# Nanobody design against a DUF4143 domain-containing protein

Target, a bacterial DUF4143 domain-containing protein: MGIENFNNLLAHPVVGGSWEGFVIENIMSVAPARMQPYFYRSAGGAEADLILEFADGKKWAIEIKRNSAPSLSKGFYIACEDIQPDKRFVIYSGKDTFPMGDGVIATSLNAVMEEIMNY

Starting nanobody, numbered sequentially: QVQLVESGGGLVQAGGSLRLSCAASGSSISDYTMGWYRQAPGKQRDFLAVITSEGRTHYADSVKGRFTISRDNAKNTAYLQMNSLKVEDTAVYYCAAIKAGSLTTEYWGQGTQVTVSS

Predicted complex (target, then binder):
């Protein structure tokens, strides 16, 4: 399993200056105690930009897209099959919330942050 | 809660048009984002189009320019106008409603079959 620690990701200069880094930093600003962030990759082609693991063992999988037209990658679908997360999101640059299929919700960064704060 | 029933499916020749309807009951759709999705056997459910309670639309690239989502809140109904149909559009088409501002409250119809013959 190709799970890499979020602390290594946060220290990487590219993450600190990117949309992805901005999203992750904002999510961590509202994170509950002992929530741990990861990213996920496997030899089988799985890719998830962000996995949140909560203290109760629940996991959320988050794909991070810059554009206003969200889409699902094959790698994200494979990652969700591997991880079986409790919630699945695509964070994009628009403000609207709608289902993408297979339990994935497209929504804004602010909406996901609010959901985390209500955890 | 909200119950959704799709209609208007059927057999159509490639290049033809079809209009799907999604009749809602139990609550007004005025507070809901309405969406259309499709699923072919053995495949994942694909997003096609949504229309928010405020009238903003989002389309999948595969149908943009060919499909048009609309809503009529007075009739409590959402529509999908499908033009220039292709054999690869063959699927079961589903309507969904998600309450505005909700990440968790969604309702699904039972689906209507669309078959496009060459």
């Amino acid at each position: 399993m190709g799970i890499e620690n979020f602390n290594n990701l946060l220290a990487h200069p590219v993450v600190g200056g990117s949309w992805e880094g901005f999203v992750i930093e904002n999510i961590m600003s509202v994170a509950p105690a002992r929530m741990q962030p990861y990213f996920y990759r496997s030899a089988g082609g799985a890719e998830a930009d962000l996995i949140l693991e909560f203290a109760d063992g629940k996991k959320w999988a988050i794909e991070i897209k810059r554009n206003s037209a969200p889409s699902l990658s094959k790698g994200f679908y494979i990652a969700c099959e591997d991880i079986q997360p409790d919630k699945r999101f695509v964070i994009y640059s628009g403000k609207d919330t709608f289902p993408m299929g297979d339990g994935v919700i497209a929504t804004s960064l602010n909406a996901v942050m609010e959901e985390i704060m209500n955890y | 809660q909200v119950q959704l029933v799709e209609s208007g499916g059927g057999l159509v020749q490639a290049g033809g048009s079809l209009r799907l309807s999604c009749a809602a009951s139990g609550s007004s759709i005025s507070d809901y984002t309405m969406g259309w999705y499709r699923q072919a056997p053995g495949k994942q459910r694909d997003f096609l189009a949504v229309i928010t309670s405020e009238g903003r639309t989002h389309y999948a690239d595969s149908v943009k320019g060919r499909f048009t989502i609309s809503r009529d809140n007075a009739k409590n109904t959402a529509y999908l106008q499908m033009n220039s149909l292709k054999v690869e559009d063959t699927a079961v088409y589903y309507c969904a409603a998600i309450k505005a501002g909700s990440l968790t409250t969604e309702y699904w119809g039972q689906g209507t079959q669309v078959t496009v013959s060459s």

All structures and outcomes here are computed predictions, not measurements.

## Trial 1

Q: Were the binder to carry Thr52Arg + Ile98Tyr + Ser102Leu, how would it fare?

A: Likely far worse than the start, with no reliable docking. Originally, Thr52 in CDR2 meets target Asp96, while in CDR3 Ile98 meets target Pro99 and Ser102 grazes target Thr97. All three grow bulkier, so blame cannot be assigned.

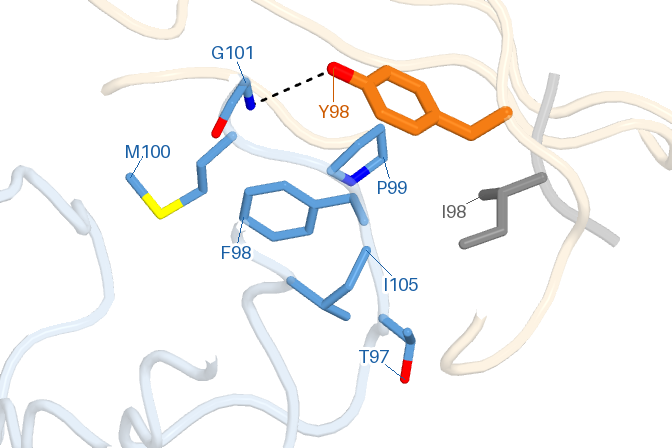
Ile98Tyr near target Thr97, Phe98 and Pro99, with the old side chain gray, the new orange and the target blue. These views use one predicted model apiece and draw its polar contacts as dashes; only those that persist from model to model count as bonds in the text.

## Trial 2

Q: Does Thr52Ala + Arg56Leu + Ser102Tyr compromise predicted binding?

A: Yes, severely; no convincing complex forms. Leucine cannot reproduce the salt bridge from CDR2's Arg56 to target Asp96, though the other mutations may also matter.

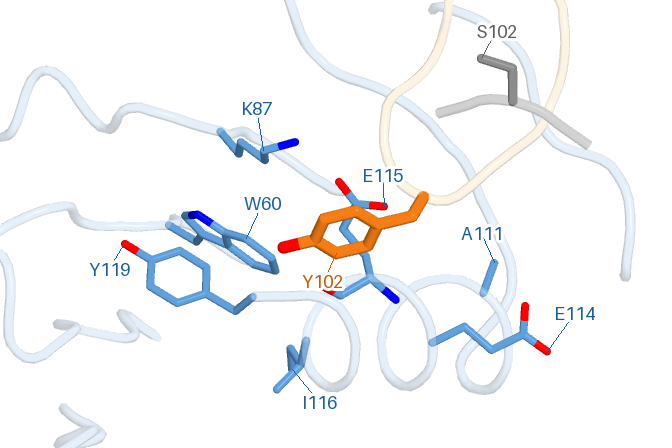
Ser102Tyr, overlaid on the earlier pose, near target Ala111 and Glu115.

## Trial 3

Q: True or false: with Thr52Arg alone, predicted binding weakens.

A: True, greatly, and the docking is again uncertain. Arginine might seem to suit target Asp96, but it probably crowds threonine's space and adds positive charge near target Lys95.

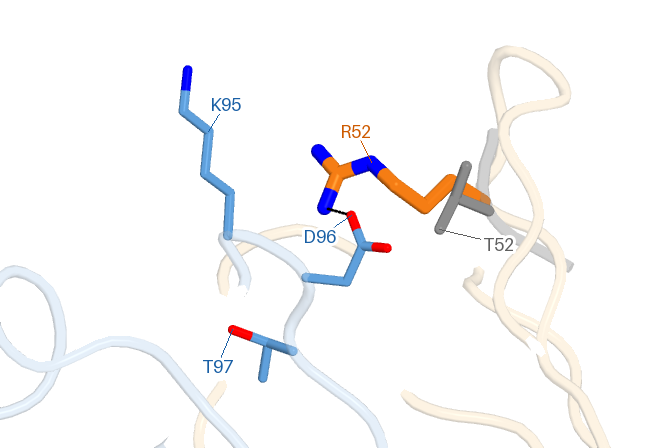
Thr52Arg beside target Lys95 and Asp96.

## Trial 4

Q: How would Thr104Ser fare?

A: Likely better, and it becomes the current lead. This CDR3 threonine only brushes target Lys87 and Glu115, and serine makes no lasting contact, so the contacts leave the gain unexplained.

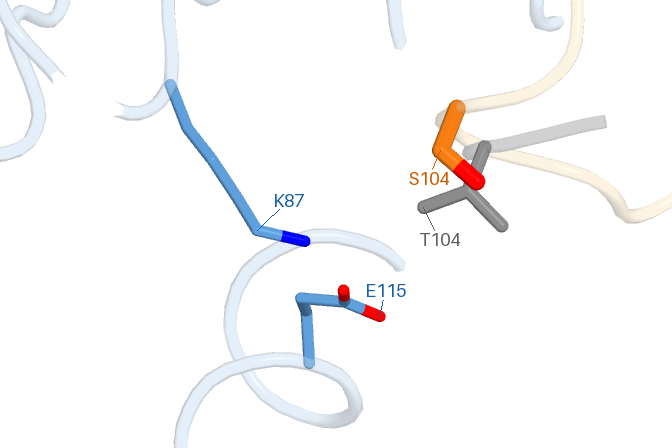
Thr104Ser near target Lys87 and Glu115.

## Trial 5

Q: Tell me if Ile98Leu compromises predicted binding.

A: It doesn't; it strengthens it and joins the current lead. Isoleucine rests only on target Pro99, whereas leucine also reaches Thr97, Phe98 and Ile105. Branching farther from the backbone apparently fits this largely nonpolar patch better.

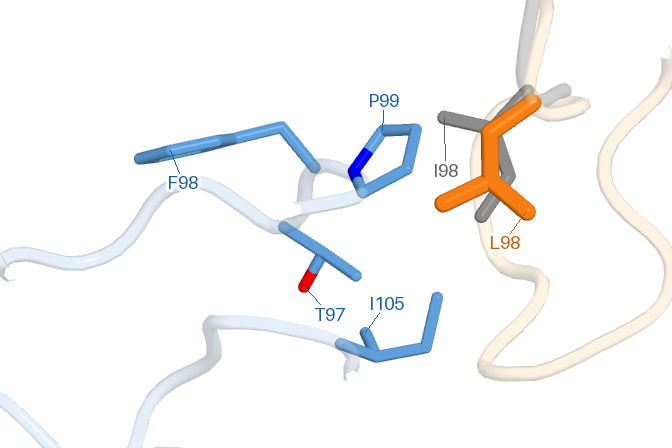
Ile98Leu with target Thr97, Phe98, Pro99 and Ile105.

## Trial 6

Q: True or false: Leu98Phe lowers predicted affinity.

A: True, sharply. Of leucine's four target partners, only Pro99 remains, and binder Leu103 leaves target Thr107 and Ala111. The rigid ring may be awkward to accommodate.

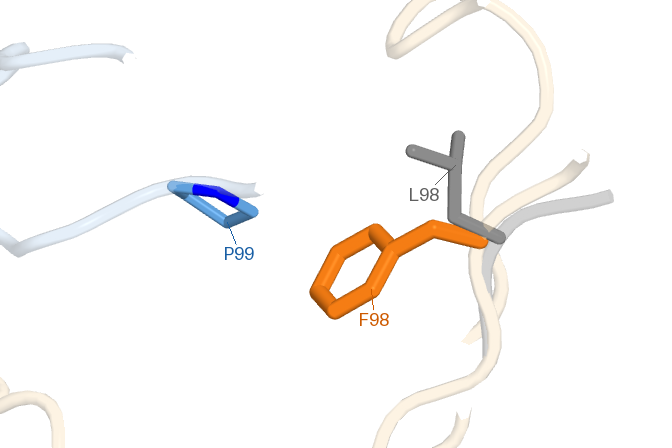
Leu98Phe near target Pro99, with the old binder overlaid on the new pose.

## Trial 7

Q: Were the binder to carry Ala96Val, how would it compare?

A: Likely far worse than the current lead. Valine turns this CDR3 residue's faint touch on target Pro99 into real packing, while binder Arg56 leaves target Lys95. The added bulk may shift the fit.

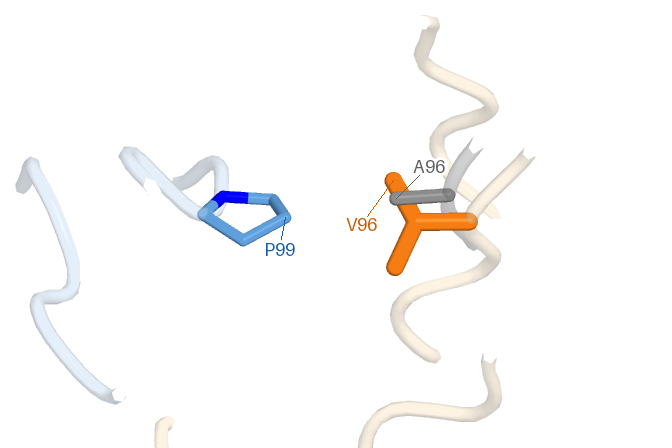
Ala96Val beside target Pro99.

## Trial 8

Q: Does Val50Ile + Arg56Tyr + His58Tyr in CDR2 compromise predicted binding?

A: Yes, badly. Ile50 keeps target Phe98 and adds Asp96, but Tyr56 gives up the salt bridge. Tyr58 trades histidine's hydrogen bond to target Asp96 for one to the target's Ser68 backbone. Losing both polar links to that aspartate is a plausible cause.

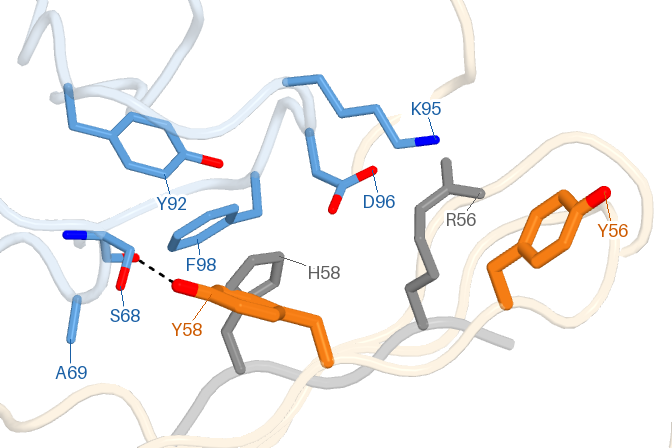
His58Tyr and Arg56Tyr near target Ser68, Asp96 and Phe98.

## Trial 9

Q: True or false: with Leu98Asp, the binder is expected to bind less well.

A: True, by a wide margin. Aspartate retains only target Pro99, and binder Leu103 loses target Thr107 and Ala111. A short, charged group probably suits this greasy surface poorly.

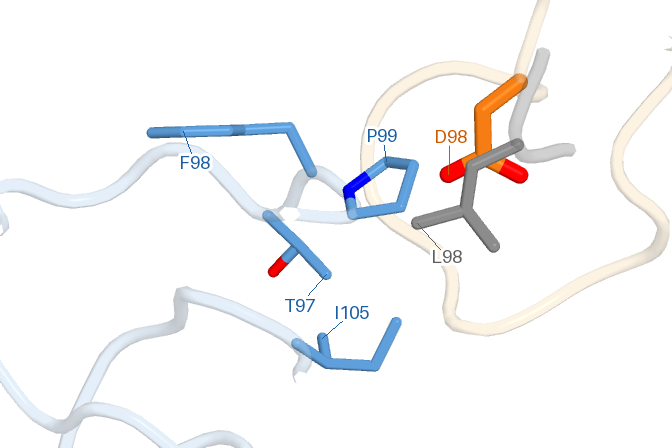
Leu98Asp with target Thr97, Phe98, Pro99 and Ile105.

## Trial 10

Q: How would Val50Thr fare?

A: Likely on par with the current lead, which stays. Threonine has valine's shape and still lies against target Phe98, so a hydroxyl seems tolerable.

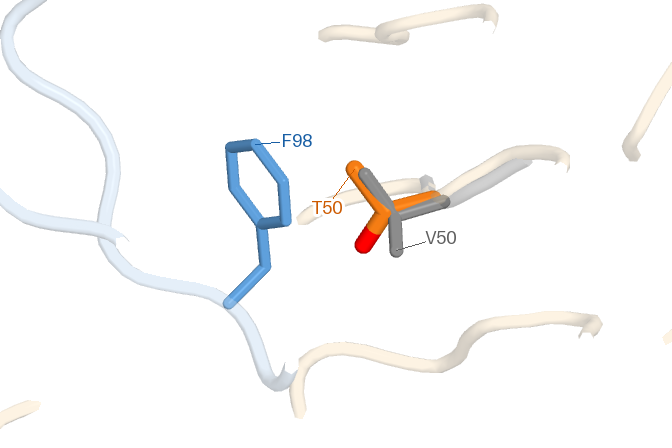
Val50Thr beside target Phe98.

## Trial 11

Q: Tell me if Gly55Glu + His58Leu + Glu106Asp compromises predicted binding.

A: No, it strengthens it, and all three enter the current lead. Leu58 drops histidine's hydrogen bond to target Asp96 but nestles against target Tyr92 and Phe98, natural partners for a hydrophobic group. Position 55 in CDR2 still makes no lasting contact, and 106 in CDR3 stays on target Pro99. Framework Gln44 and Phe47 gain target Lys74 and Ala69, respectively. No single mutation can be credited.

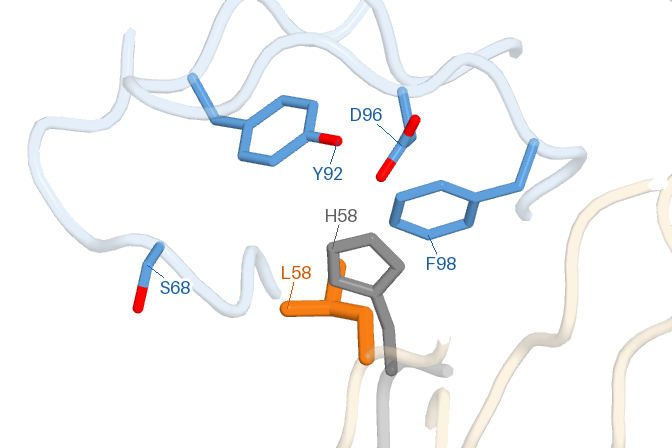
His58Leu with target Tyr92, Asp96 and Phe98.

## Trial 12

Q: True or false: Lys99Arg weakens predicted binding.

A: False; it is about the same, and the swap is not kept. Neither side chain at this CDR3 position steadily engages the target.

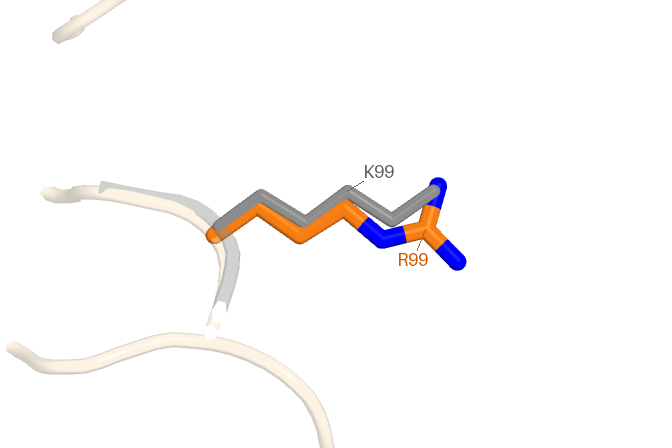
Lys99Arg, with no target residue close enough to draw.

## Trial 13

Q: Were the binder to carry Thr52Asn + Ala96Ser + Leu98Phe, how would it do?

A: Likely far worse. Asn52 gains a hydrogen bond to target Asp96, Ser96 still skims target Pro99, and Phe98 this time keeps leucine's partners. However, binder Gln44, Phe47 and Arg56 each lose a contact. Since Leu98Phe is costly alone, it is a suspect.

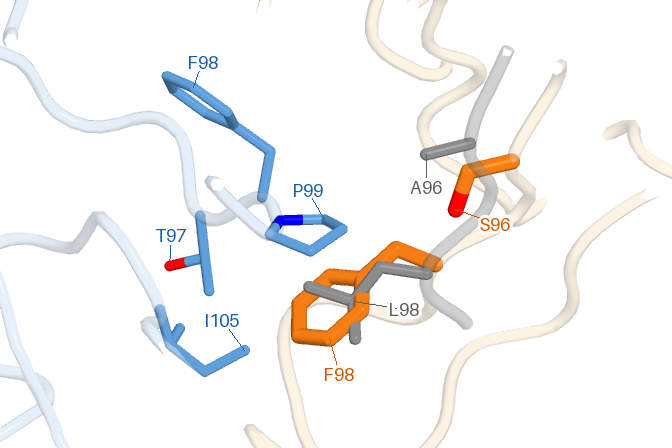
Leu98Phe and Ala96Ser near target Phe98 and Pro99.

## Trial 14

Q: Does Arg56Ile compromise predicted binding?

A: Yes, drastically, leaving no trustworthy pose. Arginine lies along target Lys95, despite their like charges, and pairs with target Asp96. Isoleucine lacks both reach and charge, suggesting that this salt bridge anchors CDR2.

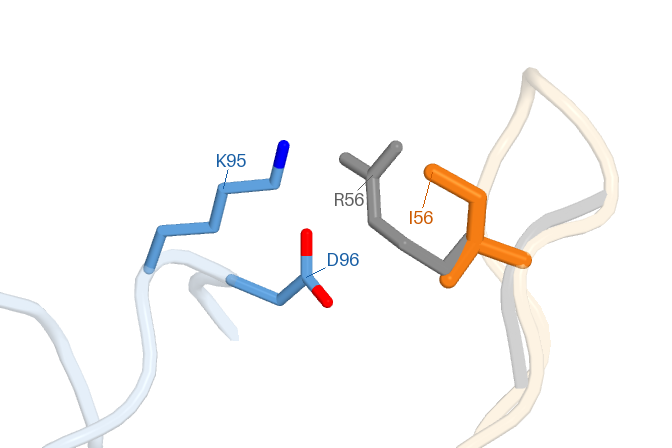
Arg56Ile, overlaid on the earlier pose, near target Lys95 and Asp96.

## Trial 15

Q: True or false: Thr33Asn in CDR1 reduces predicted affinity.

A: False; it roughly matches the current lead and is not adopted. Threonine grazes target Thr97 and Phe98, while asparagine hydrogen-bonds to the Thr97 backbone. That bond may merely repay the cost of displacing water.

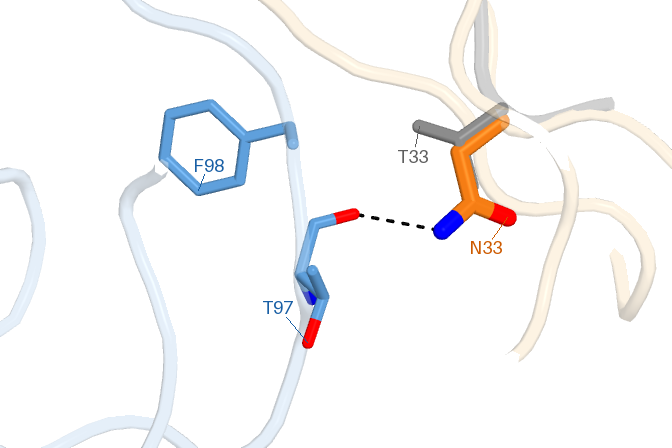
Thr33Asn beside target Thr97 and Phe98.

## Trial 16

Q: How would Thr52Asn + Leu103Ile + Ser104Tyr fare?

A: Likely worse. Asn52 and Tyr104 add hydrogen bonds to target Asp96 and Glu115, respectively. But where CDR3's Leu103 spans target Phe89, Thr97, Thr107, Ala111 and Glu115, isoleucine holds only Phe89 and Glu115. The lost packing may outweigh the new bonds.

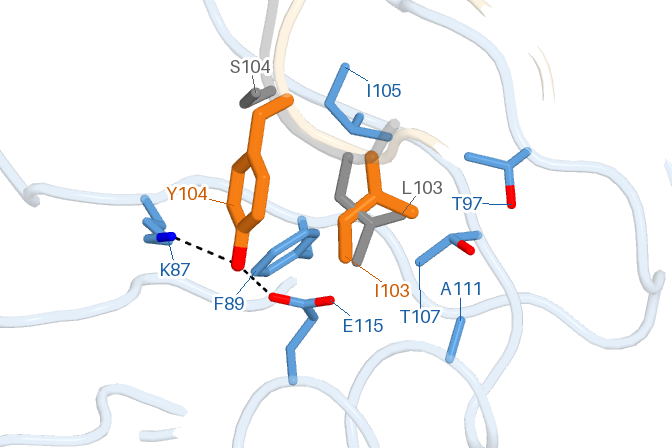
Leu103Ile and Ser104Tyr near target Phe89, Thr107, Ala111 and Glu115.

## Trial 17

Q: Tell me if Leu98Met compromises predicted binding.

A: No, it is intact, though the current lead keeps leucine. Flexible, nonpolar methionine loses target Thr97 but covers target Phe98, Pro99 and Ile105, which apparently suffices.

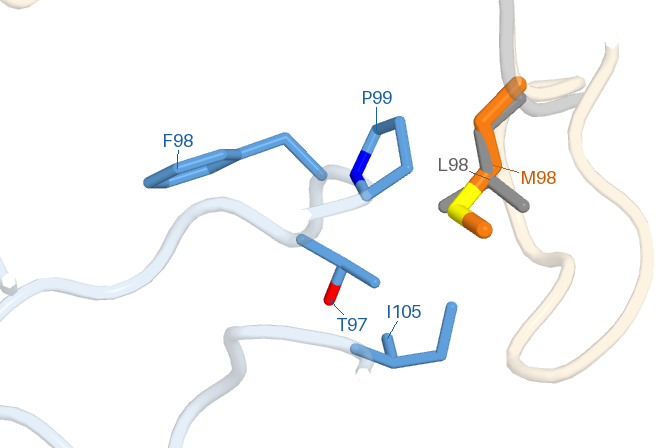
Leu98Met with target Thr97, Phe98, Pro99 and Ile105.

## Trial 18

Q: True or false: Glu54Gly + Leu58Tyr + Leu98Arg weakens predicted binding.

A: True, greatly. Position 54 in CDR2 stays clear of the target, and Tyr58 adds target Ala69, Pro70 and a hydrogen bond to Asp96. Arg98, however, retains only target Thr97. Charge at this nonpolar patch may again be the problem, though it is not isolated here.

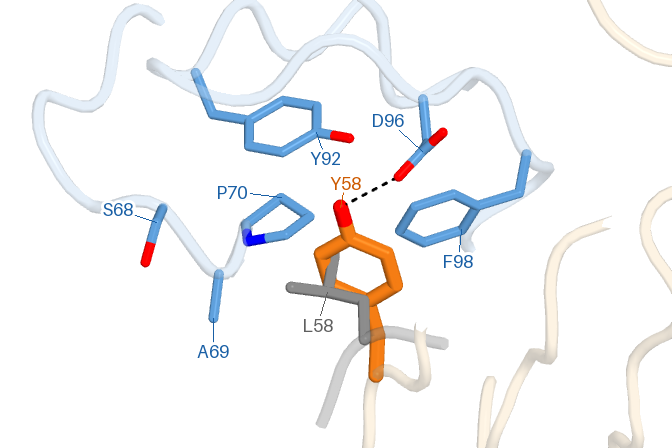
Leu58Tyr among target Ala69, Pro70, Tyr92, Asp96 and Phe98.

## Trial 19

Q: Were the binder to carry Arg56Thr + Ala96Val + Leu103Ile, how would it compare?

A: Likely far worse, with no dependable docking. Threonine cannot form the salt bridge to target Asp96, Ala96Val is already costly alone, and Leu103Ile previously came with reduced packing. Any of them could contribute.

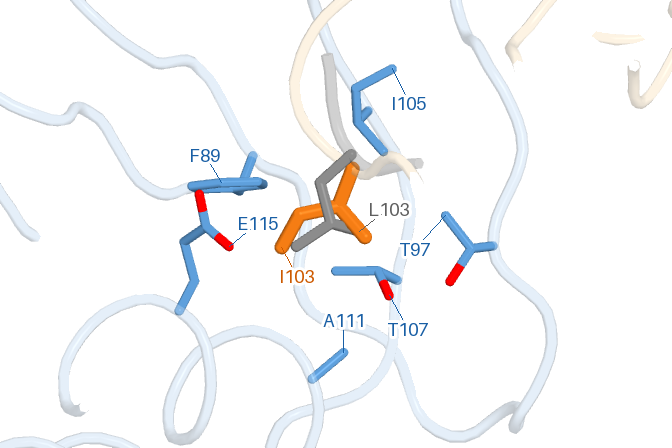
Leu103Ile near target Phe89, Thr107 and Ala111.

## What this target wants

The best design, from trial 11, carries Gly55Glu + His58Leu + Ile98Leu + Thr104Ser + Glu106Asp. It has a confidently modelled interface and is predicted to bind far better than the start.

Final sequence: QVQLVESGGGLVQAGGSLRLSCAASGSSISDYTMGWYRQAPGKQRDFLAVITSEERTLYADSVKGRFTISRDNAKNTAYLQMNSLKVEDTAVYYCAALKAGSLSTDYWGQGTQVTVSS

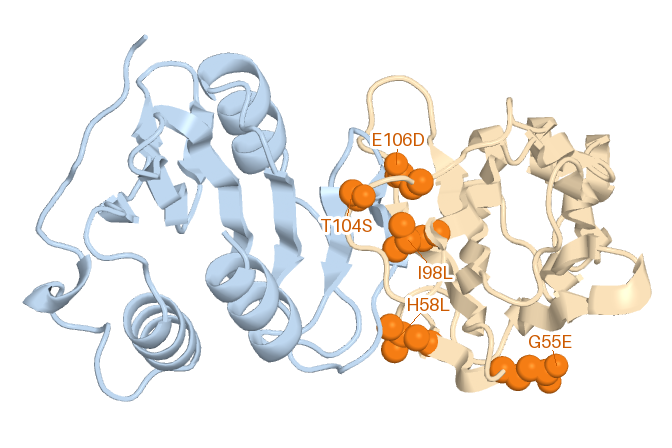
The final complex, with the target pale blue, the binder pale orange and the changed side chains as orange spheres.

The predictions favor nonpolar coverage of the target's Phe98–Pro99–Met100 strand. Binder position 98 prefers leucine or methionine, with valine or threonine at 50 and, in the best combination, leucine at 58. Framework Tyr37, Phe47 and Trp108, never varied, also lie on this strand, and Tyr37 hydrogen-bonds to the target's Pro99 backbone.

On either side, the predictions favor keeping binder Leu103 against target Phe89, Thr107 and Ala111, and binder Arg56 paired with target Asp96. Small residues appear to suit the binder elsewhere: threonine at 52, alanine at 96 and serine at 104.

They argue against replacing binder Arg56, or placing arginine at 52, valine at 96, or an aromatic or charged group at 98. Extra hydrogen bonds offer no assurance of a predicted gain, especially when packing is lost.